# Editing a nanobody against a YokE-like PH domain

The surface this nanobody covers is a stretch of strands with a loop alongside, where aromatic and aliphatic side chains mix with charged ones. It belongs to the target, a YokE-like PH domain-containing protein from Bacillaceae. Every structure and outcome here is a computed prediction, untested by experiment.

Target sequence: MNRKITLQQDENVLSSLTGLFESFDGMQNVYFGDLFLTNKRIFVVSNKLINVKVSLWFEGEKVGNVGHSKLIVGEHRITVRWTYKGNLHHFMKTFQQLNVNA

Starting nanobody: QWQLVESGGGLVQAGGSLRLSCTASGFAVSNYLMGWYRQTAGNEREWVALILSDGVTGYADSVKGRFTISRDNAKNTVYLQMNSLKPEDTAVYYCTALDINSDDYGRLYWGQGTPVTVSS

Folding the sequences together gives this model.
């Protein structure tokens, strides 16, 4: 568990989940790892690698959700298929609150 | 070289049971996140179940309590025990493997699929 995540200035982690996530960027991708919500983006970090696999910045994008498990940032989608650790309801509520202030 | 081969699909009456098998070659199932997806005609593939390398399991809400995923490392085989089957479970079932330690993380390895039909 030796992951180092570099955040931007004034970027704070607000919620996170560990689980199985699917993303669509023209192809379907599947990740098992950590999904982070910050005040600036959502991103996925693999459980064993330091590399950020998906990073979807909010600035300049339409941001929203579908139901209780799908996040939309611009033309990209992330679906939470299964949560191993963390609180999905809290994560989604926090994400929604960011969108209300836009 | 690397293969996932499913078996055990077939026709079964509602309320019945089937056990699907998925035998891997070219890699050890204990080193991968193994799972099952299913697909009905005209729809995207739907996640069903997974088993982590440490033995933790997860299930989609639609099958929880009815399906059980398990692994036999000596036979390099993953199973899906499907009980209390419903017509809605009719699909082609695919075994999957995800290498969570690779830089290519994010793509599933897929088997050929095994069809399951549940008649009412």
């Amino acid at each position: 568990m030796n992951r180092k995540i570099t955040l931007q200035q004034d970027e704070n982690v607000l919620s996170s989940l560990t689980g199985l996530f699917e993303s669509f960027d023209g192809m379907q991708n599947v990740y098992f790892g950590d999904l982070f919500l910050t005040n600036k983006r959502i991103f996925v970090v693999s459980n064993k690698l330091i590399n950020v696999k998906v990073s979807l910045w909010f600035e300049g994008e339409k941001v929203g959700n579908v139901g209780h498990s799908k996040l939309i940032v611009g033309e990209h989608r992330i679906t939470v298929r299964w949560t191993y650790k963390g609180n999905l309801h809290h994560f989604m509520k926090t994400f929604q609150q960011l969108n209300v202030n836009a | 070289q690397w293969q996932l081969v499913e078996s055990g699909g077939g026709l079964v009456q509602a309320g019945g049971s089937l056990r699907l098998s998925c035998t891997a070659s070219g890699f050890a199932v204990s080193n991968y996140l193994m799972g099952w997806y299913r697909q009905t005609a005209g729809n995207e593939r739907e996640w069903v179940a997974l088993i982590l390398s440490d033995g933790v399991t997860g299930y989609a809400d639609s099958v929880k309590g009815r399906f059980t995923i398990s692994r036999d490392n000596a036979k390099n085989t993953v199973y899906l025990q499907m009980n209390s089957l419903k017509p809605e479970d009719t699909a082609v079932y695919y075994c999957t493997a995800l290498d969570i330690n690779s830089d290519d993380y994010g793509r599933l390895y897929w088997g050929q699929g095994t069809p399951v039909t549940v008649s009412s």

Numbering is sequential along each chain, not by an antibody scheme. Initially, the binder's framework W47 and CDR2 L50 rest against target L20 and W82, while CDR3 reaches target V30, F32 and K53. Each variant builds on the best design so far, called the current lead.

## L50→H/L98→I/D103→W/Y105→F

Is this variant a stronger or weaker binder than the starting design?

Prediction: Weaker. In the starting binder, L50 lies against target L20 and W82, and Y105 against Y31, F32, S46 and K53. Polar histidine may suit the first patch poorly, but the variant has no reliable pose to check.

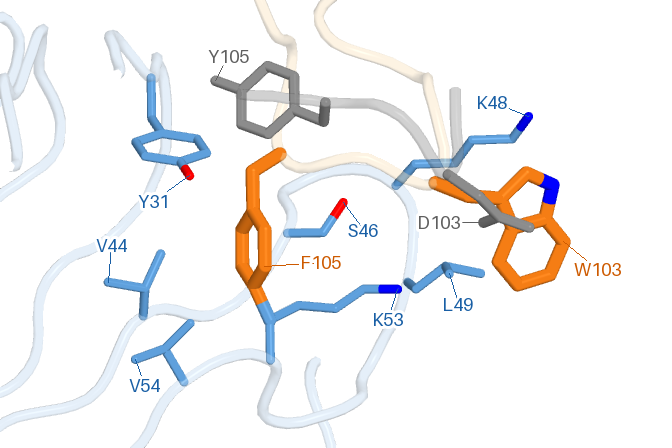
Binder Y105→F/D103→W near target Y31, S46 and K53, with old side chains gray, new ones orange and target residues blue. Only one of the repeated predictions is pictured each time, with dashes for its possible hydrogen bonds; the discussion ignores those that don't recur across predictions.

## G58→T/G106→L

Does G58→T/G106→L help or hurt?

Prediction: It hurts. Binder G58 grazes target W82, and G106 shares a backbone hydrogen bond with target V30. Replacing glycines adds bulk and restricts the backbone, a possible cause, though the new contacts are uncertain.

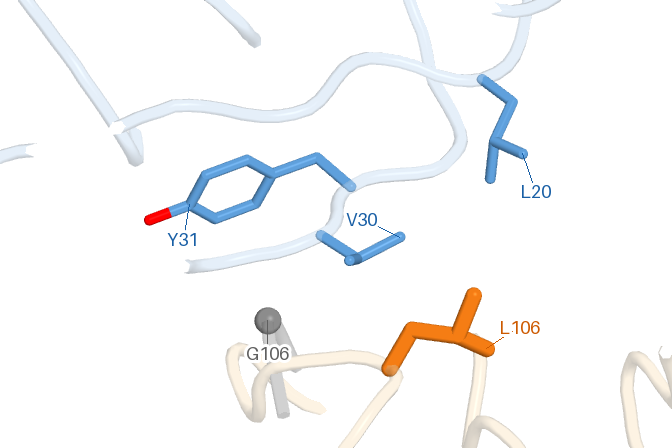
Binder G106→L, overlaid on the earlier pose, near target L20, V30 and Y31.

## L50→H/G58→W/I100→W/D103→Y

How should this variant rank against the current lead?

Prediction: Far below it. Binder G58 only brushes target W82, and I100 brushes target F32 and K48. Tryptophans might crowd these spots, while L50's hydrophobic side chain is again replaced. No dependable pose emerges to separate these effects.

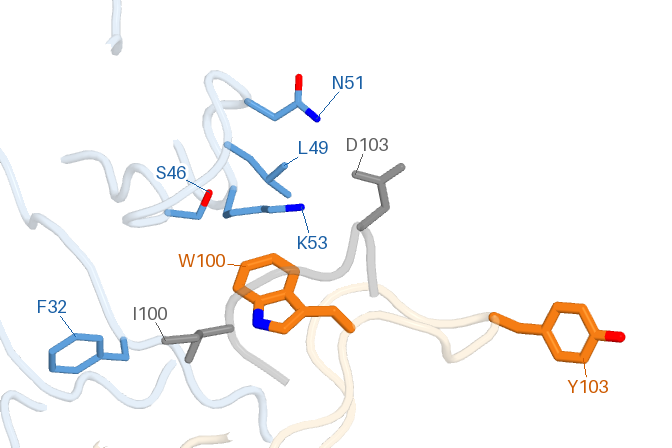
Binder I100→W/D103→Y, overlaid on the earlier pose, near target F32, L49 and K53.

## L50→W/I100→D/S102→D/D103→Q

Does this variant bind more strongly or more weakly than the current lead?

Prediction: Far more weakly. Tryptophan may be too large for binder L50's place against target L20 and W82, and the new aspartates could put charge near hydrophobic target F32 and L49. Without a trustworthy pose, both remain guesses.

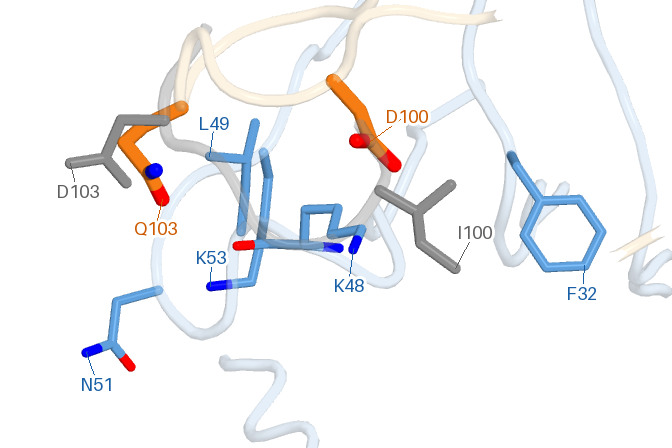
Binder D103→Q/I100→D near target F32, K48 and K53.

## L50→F/G58→K/I100→V/Y105→K

Do these edits help or hurt?

Prediction: They hurt badly. The binder gives up Y105's ring against target Y31 and F32 and adds bulk at positions 50 and 58, beside target W82. Either could matter, but the variant cannot be placed with confidence.

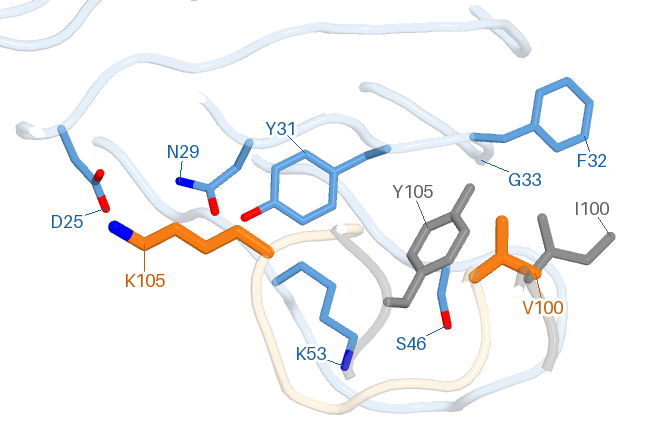
Binder Y105→K/I100→V, overlaid on the earlier pose, near target Y31, F32 and K53.

## Y32→E/L108→F

Where does Y32→E/L108→F rank against the current lead?

Prediction: Above it. Binder position 32, in CDR1, has no lasting target contact before or after. In CDR3, F108 meets target V30 as leucine does, but the pose shifts. Framework Y37 now rests on target V30, E44 rests on target F24, and R45 gains a backbone hydrogen bond with target Q28.

These gains may outweigh losing the backbone bonds of binder D103 and G106, along with Y105's contact with target Y31. Both edits carry forward.

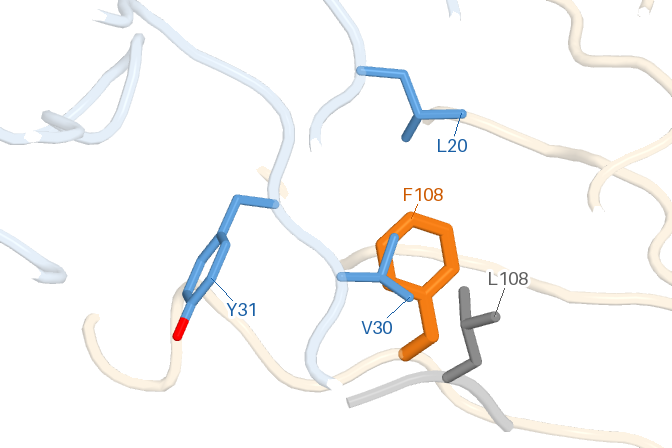
Binder L108→F near target L20, V30 and Y31.

## G58→Y/R107→V

Is G58→Y/R107→V a stronger or weaker binder than the current lead?

Prediction: Much weaker. Binder R107 has no consistent target contact to lose, so suspicion falls on fitting tyrosine beside target W82. The pose is too uncertain to confirm this.

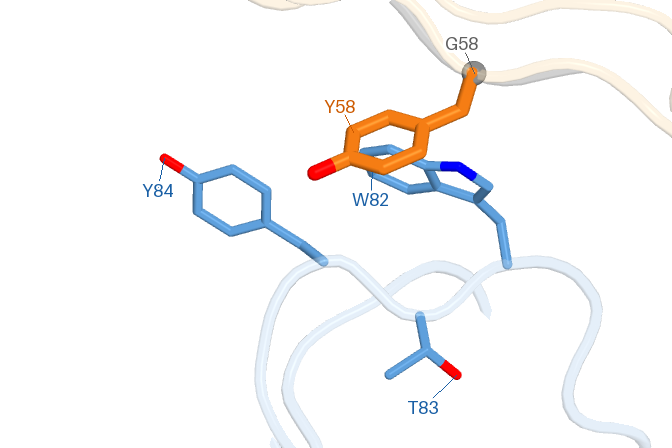
Binder G58→Y, overlaid on the earlier pose, near target W82, T83 and Y84.

## D54→E/F108→L

Does D54→E/F108→L help or hurt?

Prediction: It hurts. Binder position 54 loses its faint touch on target Y84. L108 still meets target V30 and G106 regains its backbone bond there, but the shifted pose costs framework contacts with target V30, F24 and R77. This partial reversal suggests that phenylalanine supports the framework's fit.

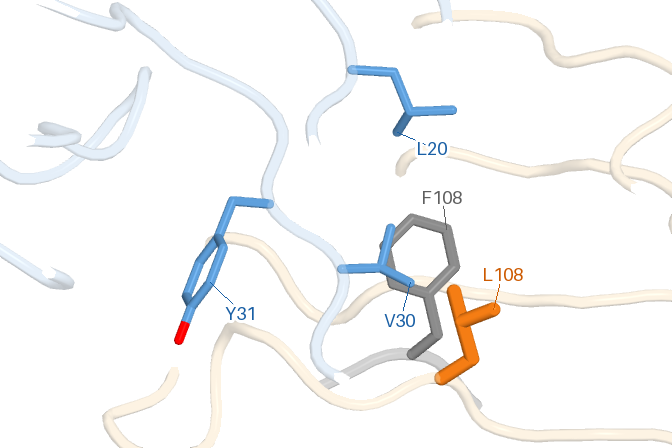
Binder F108→L near target L20, V30 and Y31.

## V56→W/G58→I/Y59→L/S102→R

How should this variant rank against the current lead?

Prediction: Far below it. Binder V56 nestles against target W82 and Y84, while G58 and Y59 skim W82. Enlarging positions 56 and 58 may overfill this part of CDR2, though no reliable pose shows it.

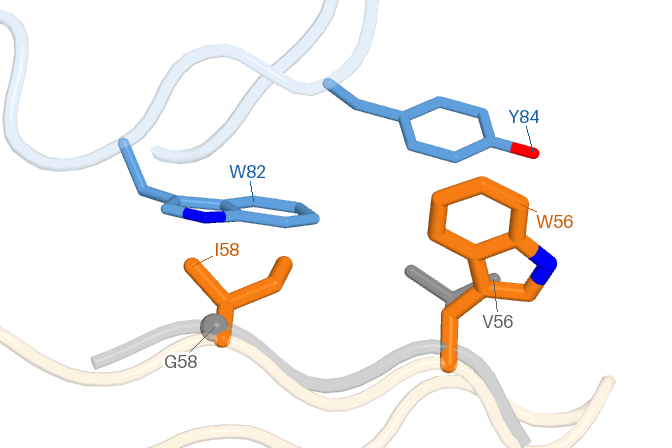
Binder V56→W/G58→I, overlaid on the earlier pose, near target W82 and Y84.

## G58→A/I100→K/Y105→R/R107→I

Is this variant a stronger or weaker binder than the current lead?

Prediction: Stronger. Binder A58 settles against target W82, plausibly because a methyl group fills a small gap. R105 keeps tyrosine's contact with target K53, adds a backbone hydrogen bond there and reaches target L49. Binder K100 only grazes target K48, and position 107 still lacks a stable partner.

Elsewhere, binder Y37, F108 and W110 gain packing against target E22, Y31 and V30, respectively. No single edit can claim the credit, and all four carry forward.

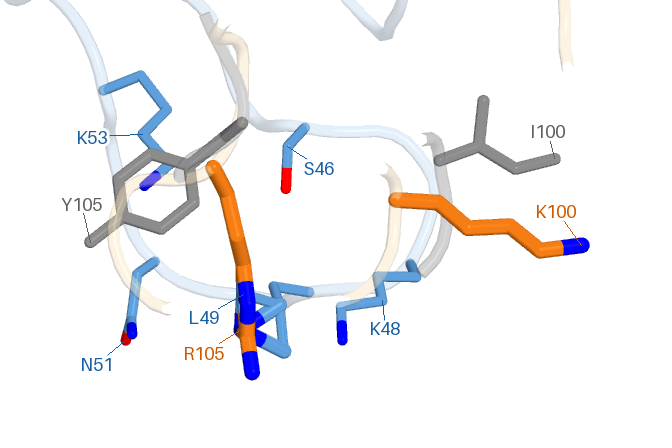
Binder Y105→R/I100→K near target K48, L49 and K53.

## A58→K/L98→I/K100→V/F108→Y

Do these edits help or hurt?

Prediction: They hurt greatly. In the current lead, binder A58 meets target W82, L98 meets target F32, and F108 meets target V30 and Y31. Added charge, altered branching or a hydroxyl could each upset these largely nonpolar contacts, but the new arrangement is unresolved.

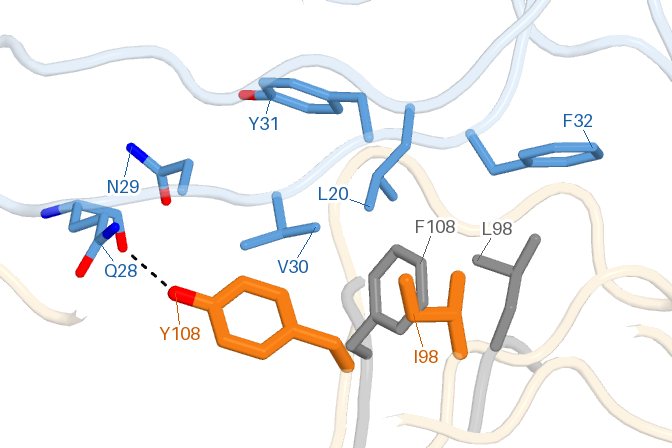
Binder F108→Y/L98→I near target V30, Y31 and F32.

## L50→V/D54→F/N101→Q/F108→K

Where does this variant rank against the current lead?

Prediction: Far below it. The shorter binder V50 scarcely reaches target L20 and W82, K108 loses hold of target V30 and Y31, and Q101 lacks asparagine's hydrogen bond to target K48. New packing by binder F54 on target Y84 and I107 on target V30 apparently cannot compensate.

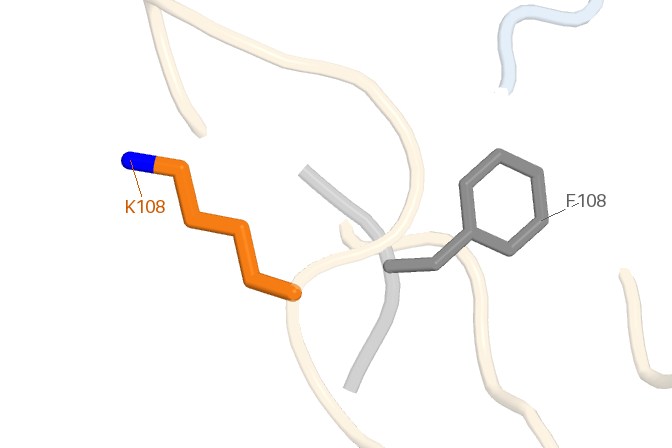
Binder F108→K, with the old binder overlaid on the new pose and no target residue close enough to draw.

## L52→K/D104→F

Is L52→K/D104→F a stronger or weaker binder than the current lead?

Prediction: Far weaker. Binder K52 keeps leucine's contacts with target W82 and Y84 but loses F32, and binder Y37, V56 and W110 also lose packing. Position 104 only skims target K53 either way, so charge amid the aromatic rings seems the likelier problem.

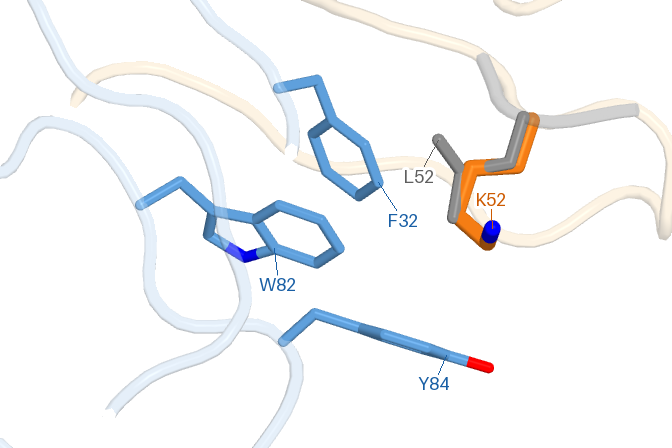
Binder L52→K near target F32, W82 and Y84.

## V29→S/D54→G/D99→G/R105→Y

Does this combination help or hurt?

Prediction: It helps. Binder Y105 lies along target S46, K48 and L49, giving up arginine's hold on K53. G54 drops aspartate's hydrogen bond to target Y84, and L52 leaves target W82. Binder positions 29 and 99 have no persistent target contact before or after. The contacts do not clearly explain the gain. All four edits carry forward.

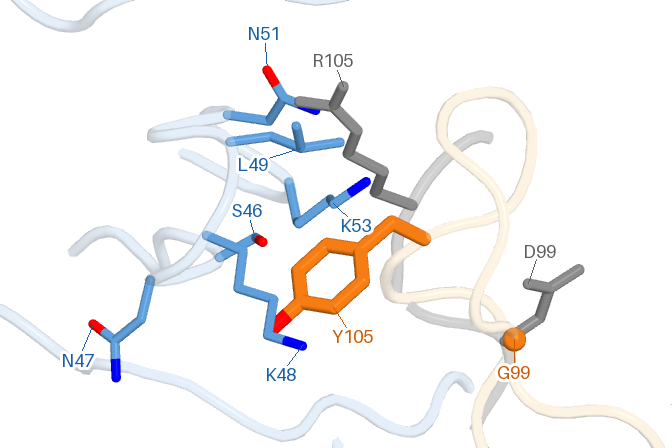
Binder R105→Y/D99→G near target S46, K48, L49 and K53.

## A58→R/F108→E

How should A58→R/F108→E rank against the current lead?

Prediction: Far below it. Binder F108 covers target V30, Y31 and F32, whereas E108 hardly reaches V30, and its charge probably suits this patch poorly. R58 still meets target W82, but the pose shifts, separating binder W47 from target W82 and binder V56 from target Y84.

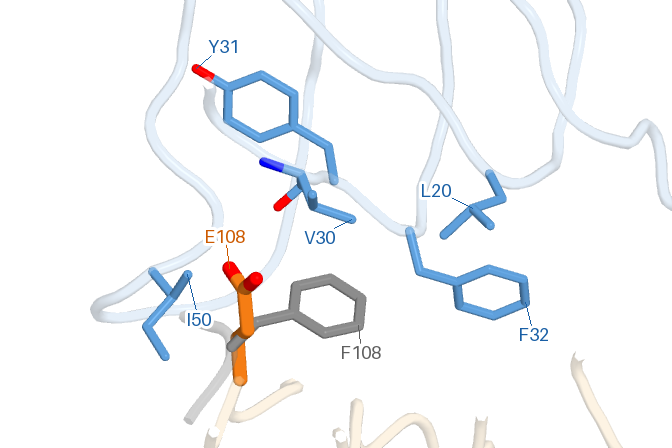
Binder F108→E near target V30, Y31 and F32.

## G54→D/I107→Q

Is G54→D/I107→Q a stronger or weaker binder than the current lead?

Prediction: Neither, about on par. Binder D54 regains its hydrogen bond to target Y84, L52 returns to target W82, and position 107 remains without a regular partner. The restored contacts seem to bring little net benefit, and the current lead stays.

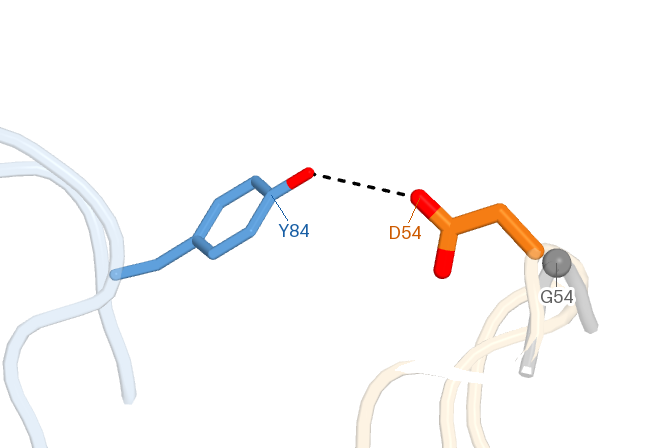
Binder G54→D near target Y84.

## The overall best design

The best design carries V29→S/Y32→E/D54→G/G58→A/D99→G/I100→K/R107→I/L108→F. It is predicted to bind far better than the start, with a confidently modelled interface.

Final sequence: QWQLVESGGGLVQAGGSLRLSCTASGFASSNELMGWYRQTAGNEREWVALILSGGVTAYADSVKGRFTISRDNAKNTVYLQMNSLKPEDTAVYYCTALGKNSDDYGIFYWGQGTPVTVSS

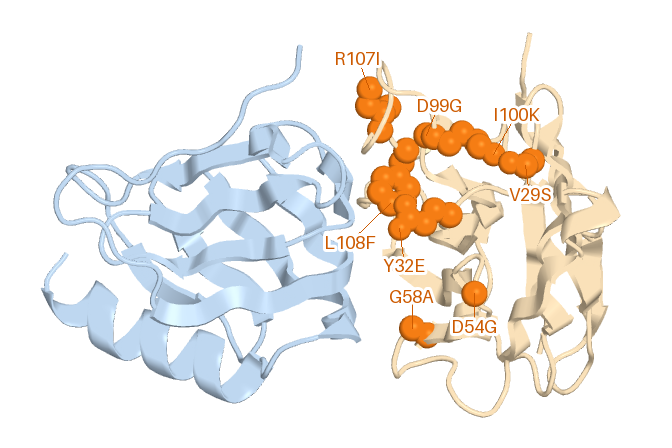
The final complex, with the target pale blue, the binder pale orange and side chains that differ from the start as orange spheres.

## What this target wants

The predictions favor nonpolar side chains sized to fit. Around target L20, F32, W82 and Y84, that means binder W47, leucines at 50, 52 and 98, valine at 56 and a small alanine at 58. Target V30, Y31 and F32 favor phenylalanine at binder 108. Binder Y37, E44 and R45 add polar contacts with target E22, R77 and Q28, respectively. Beside target L49, both tyrosine and arginine at binder 105 appear in improved designs, and binder 54 and 107 seem to allow some variety.

The predictions argue against anything larger than alanine at binder 58, replacing L50, or charge at 52 or 108. Every variant with such an edit fares worse, although each also carries other changes.